# Nanobody design against a Rhizobium stabilization protein

The target was a stabilization protein from Rhizobium, possibly a single domain of it.

Target sequence: MKIRLTKRSAQQIETILEFIRDSSPTGASNVAARLDAVLTLLKEQPGAGRQTDIPTVRRLAITPYPYVLFYRLTESEVVILRVLHTSRRKAAG

Starting nanobody: QVQLQESGGGLVQAGDSLRLSCAASGRTDSTYYMGWFRQAPGKEREFVAGIQLISGSTHYADFVKGRFTISRDNVKNTVYLQMNSLKPEDTAVYYCAASEGLLGWEIDEGYAYWGQGTQVTVSS

Numbering is sequential along each chain rather than by an antibody scheme. The site was mostly helical, with hydrophobic target residues (L5, I13, L17, L35, L39) and charged ones (E14, E18, R21, D36). The nanobody initially met it with Y32 in CDR1, with Q52, I54, S55 and S57 in CDR2, and with L102, L103, W105 and I107 in CDR3.

Every structure and binding effect here was computed, not measured. Each candidate was built from, and compared with, the best design so far. Swaps always refer to the nanobody.

## 1. L102R

L102R was predicted to diminish binding sharply. In CDR3, L102 had rested against the target's I13, L35, D36 and L39, with a backbone hydrogen bond to D36. The arginine variant could not be placed reliably, plausibly because a long, charged side chain suits this largely greasy patch poorly.

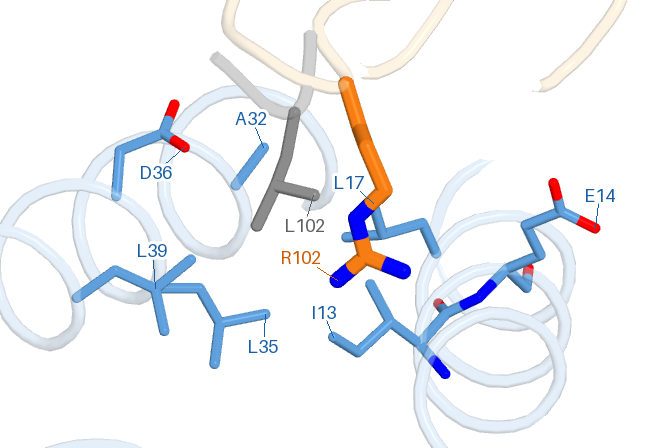
L102R overlaid on the earlier pose near target I13, L35, D36 and L39, with the old side chain gray, the new one orange and target residues blue. Dashes in these pictures mark polar contacts in a single prediction; the description keeps to bonds found in a majority of the models.

## 2. L102Y and W105S

This candidate scored far below the starting design, and its position on the target was uncertain. Tyrosine may have been too bulky for the leucine's place, while serine removed the ring that had lain against target E14 and E18. Either could have been responsible.

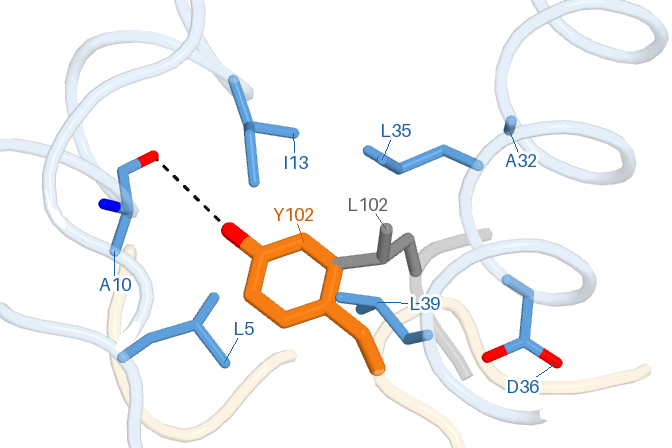
L102Y with target I13, L35, D36 and L39.

## 3. I54H, L102V and W105F

The calculation strongly disfavored these swaps and found no dependable pose. Histidine put a polar ring where CDR2's I54 had met target L5 and A10, and both CDR3 side chains shrank. Lost hydrophobic contact was a possible cause.

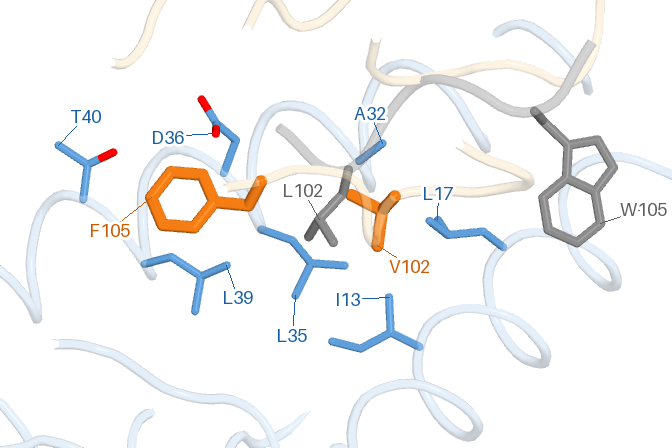
L102V and W105F with target I13, L17, L35 and L39.

## 4. S57R

S57R was predicted to boost binding and was carried forward. The CDR2 serine had hydrogen-bonded to target E14. Arginine lay along E14 and reached E18 to form a salt bridge, although the nanobody's W105 lost its packing with E14. A long, positive side chain appeared to suit these acidic neighbors.

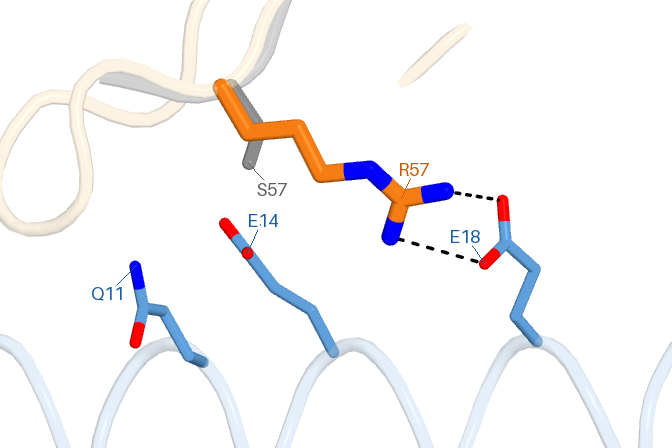
S57R with target Q11, E14 and E18.

## 5. L102S

With L102S, the modelled interaction became much weaker, and no reliable pose emerged. Serine is too small and polar to cover target I13 and L35 as leucine had. Together with the arginine result, this suggested a need for a well-fitting hydrophobic side chain.

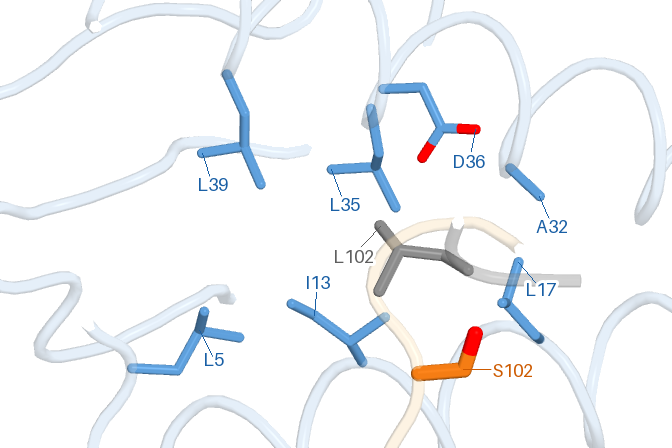
L102S with target I13, L35, D36 and L39.

## 6. S30Q

S30Q scored below the best design so far. In CDR1, serine had grazed target K43, and glutamine instead grazed I3. Elsewhere, the nanobody's Y33 gained packing and a hydrogen bond with target E14, W105 settled against R21, and S55 lost its hydrogen bond to E14. These mixed changes did not clearly explain the decline.

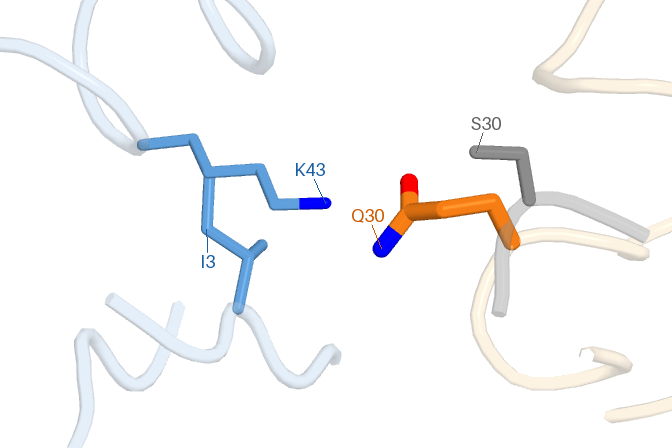
S30Q with target I3 and K43.

## 7. R57K, L102R and L103V

This trio was predicted to diminish binding greatly, leaving no credible pose. Lysine kept the charge near target E18, and valine shortened a side chain that had touched S29 and A32. L102R had already been heavily disfavored alone, so little could be learned about its companions.

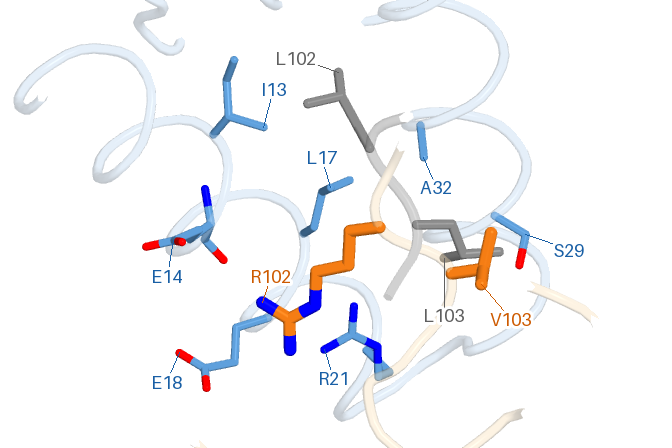
L102R and L103V overlaid on the earlier pose near target I13, L17, S29 and A32.

## 8. S30F, R57K and G101S

These swaps scored far below the best design so far, with no settled placement. S30 and CDR3's G101 had only brushed target K43 and D36, respectively. Added bulk, lost glycine flexibility or lysine's shorter reach toward E18 might each have mattered.

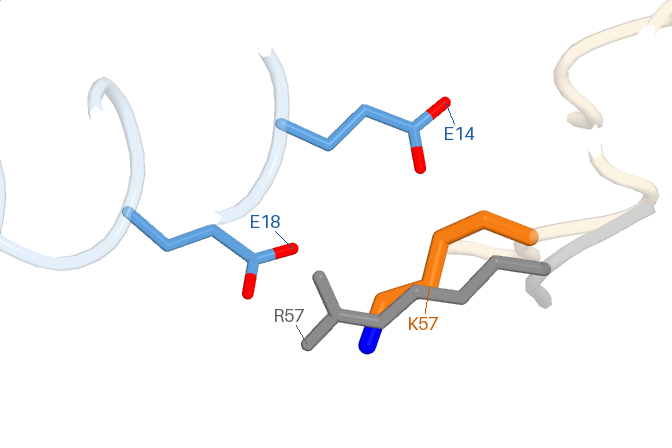
R57K with target E14 and E18.

## 9. H59Y, L103Y and W105R

The modelled interaction grew stronger, and all three swaps were kept. In CDR2, H59 had made no lasting contact, whereas tyrosine hydrogen-bonded to target E14. Y103 retained leucine's contact with target S29 but not A32. W105 had by then only skimmed target E14 and R21; arginine formed salt bridges with E14 and E18, despite lying near the like-charged R21.

The nanobody's Y33 also packed against and hydrogen-bonded to E14, while S55 lost its bond to E14 and gained contact with A10. Better pairing with the glutamates was a likely explanation, though no swap was isolated.

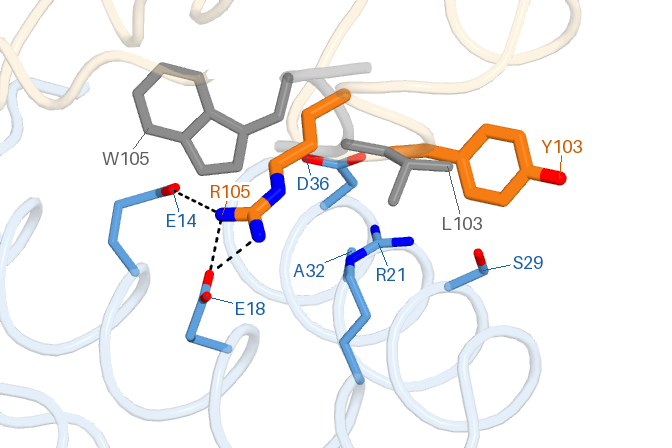
L103Y and W105R with target E14, E18, R21, S29 and A32.

## 10. R105D

R105D was strongly disfavored by the calculation, and the pose became unreliable. Aspartate could not keep arginine's salt bridges and would probably repel target E14 and E18. Any attraction to R21 apparently did not compensate.

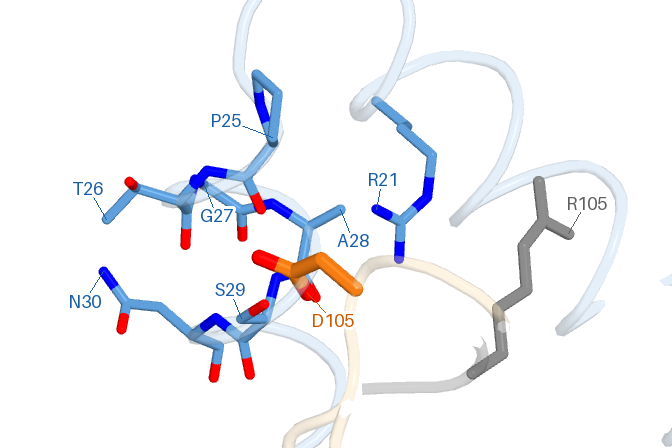
R105D overlaid on the earlier pose near target R21, S29 and N30.

## 11. I54M, S55N and L102I

Predicted binding fell steeply with this combination, which had no trustworthy pose. I54 had contacted target L5 and A10, and S55 had sat against A10 and Q11. Methionine and isoleucine preserved hydrophobicity and asparagine stayed polar, hinting that shape mattered at one or more of these positions.

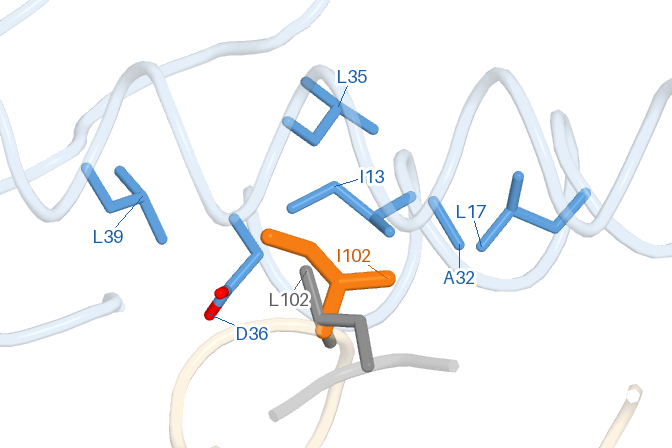
L102I with target I13, L35, D36 and L39.

## 12. Q52G, Y59H and G101R

This candidate scored below the best design so far. Glycine reduced Q52's packing with target E14 to a glancing contact, and histidine at 59 hydrogen-bonded to E18 instead of E14. R101 found no steady partner, although glycine had been close to D36.

The nanobody's Y33 lost its hold on E14, while S55 gained hydrogen bonds to Q11 and E14, and R57 gained one to Q11's backbone. Losing the tyrosine contacts with E14 may have outweighed those gains.

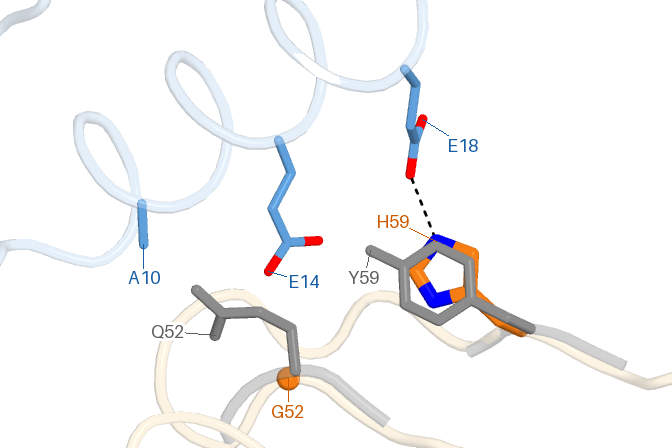
Y59H and Q52G with target A10, E14 and E18.

## 13. R57K, Y59R and R105E

The modelled interaction weakened drastically, and the nanobody could not be positioned with confidence. R57 had been only loosely engaged by this stage, but Y59 had hydrogen-bonded to target E14, and R105 had paired with E14 and E18. As with aspartate, a negative charge at 105 probably clashed with the glutamates, though the other swaps may have contributed.

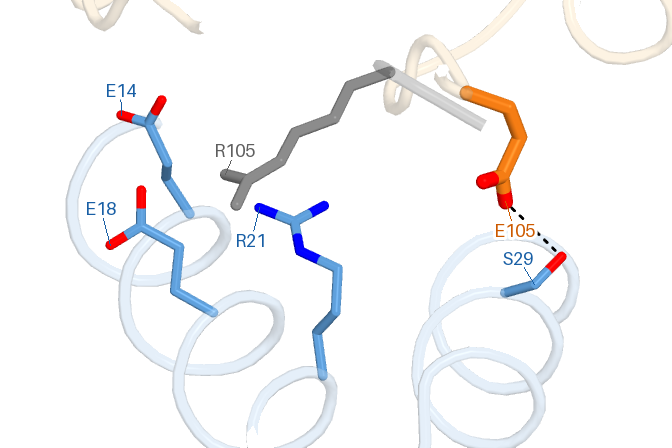
R105E with target E14, E18, R21 and S29.

## 14. Q52G and E106S

This pair was predicted to boost binding and was carried forward. G52 again made only light contact with target E14, and serine gave up the salt bridge between CDR3's E106 and target R21. However, the nanobody's S55 gained hydrogen bonds to Q11 and E14, and R57 formed a salt bridge with E14 as R105 lost its own.

Removing glutamine may have let CDR2 settle differently, since S55 gained the same bonds in candidate 12. That candidate had scored lower, so Q52G could not be credited alone.

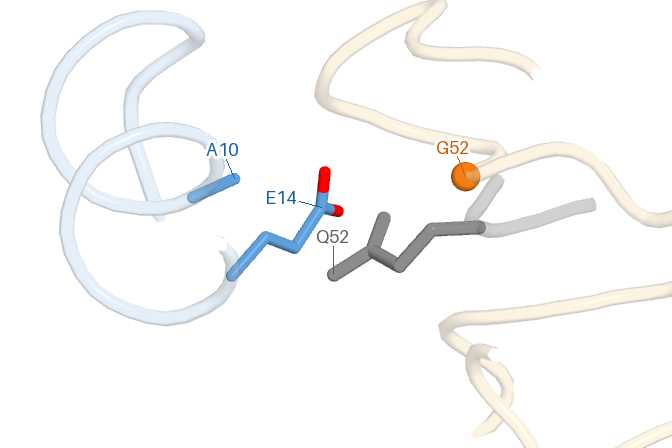
Q52G with target A10 and E14.

## 15. L102P and R105K

The calculation heavily disfavored this pair and gave no convincing pose. Proline lacks a backbone NH and restricts the loop, which could have disrupted L102's bond to target D36 and its packing with I13 and L35. Lysine kept the charge of R105, which had lain along target E14, L17 and E18, but its separate effect was unknown.

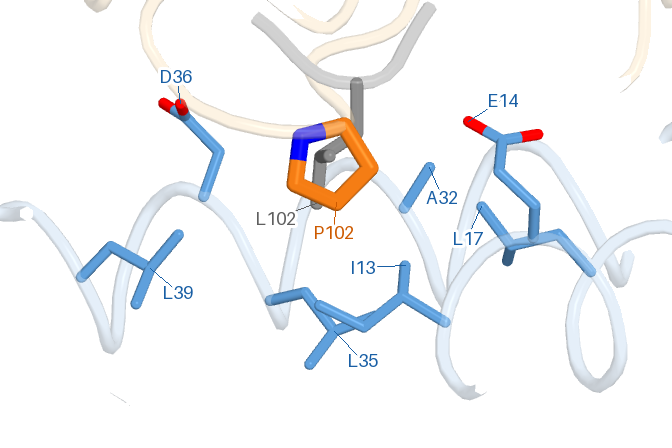
L102P with target I13, L35, D36 and L39.

## 16. G110N

G110N left predicted binding essentially unchanged and was not kept. Neither glycine nor asparagine at this CDR3 position made steady contact with the target, consistent with a neutral result.

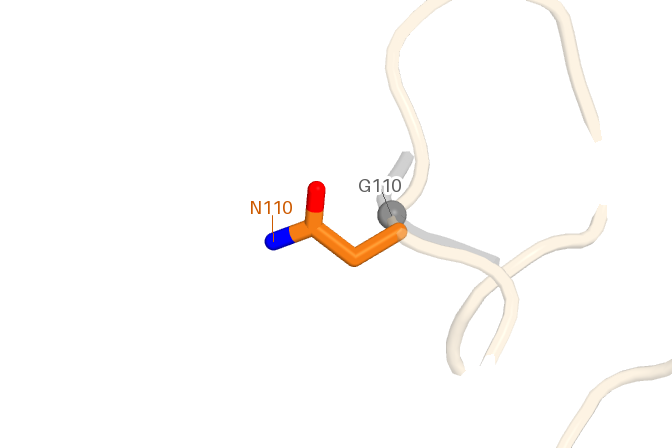
G110N, with no target residue close enough to draw.

## What the predictions favor

Candidate 14 was the best overall, carrying Q52G, S57R, H59Y, L103Y, W105R and E106S. It scored far above the start, with a moderately confident predicted interface.

Final nanobody: QVQLQESGGGLVQAGDSLRLSCAASGRTDSTYYMGWFRQAPGKEREFVAGIGLISGRTYYADFVKGRFTISRDNVKNTVYLQMNSLKPEDTAVYYCAASEGLYGRSIDEGYAYWGQGTQVTVSS

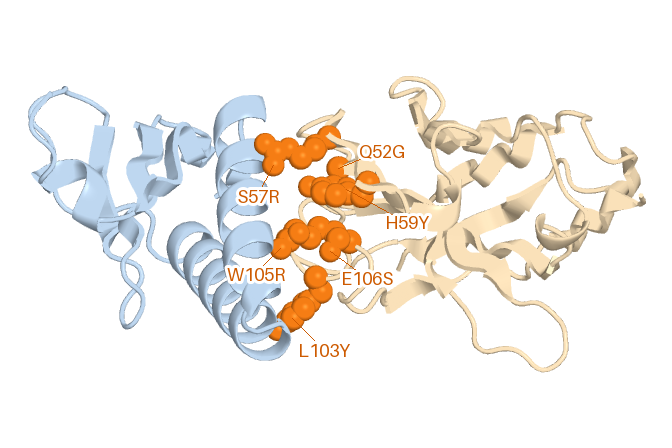
The final complex, with the target pale blue, the nanobody pale orange and side chains that differ from the start as orange spheres.

The predictions favored leucine at nanobody position 102, against target I13, L35 and D36. Every candidate replacing it scored far lower, although only arginine and serine were tested alone. Y32 and I54 supplied further hydrophobic contact around target L5, and Y103 rested on S29.

Around target E14 and E18, the favored design offered positive charge and hydrogen-bond donors. R57 bridged both glutamates, Y59 hydrogen-bonded to both, Y33 and S55 bonded to E14, and R105 lay along E14, L17 and E18. The calculations argued chiefly against replacing L102 or placing an acidic side chain at 105, and also disfavored glutamine at 30.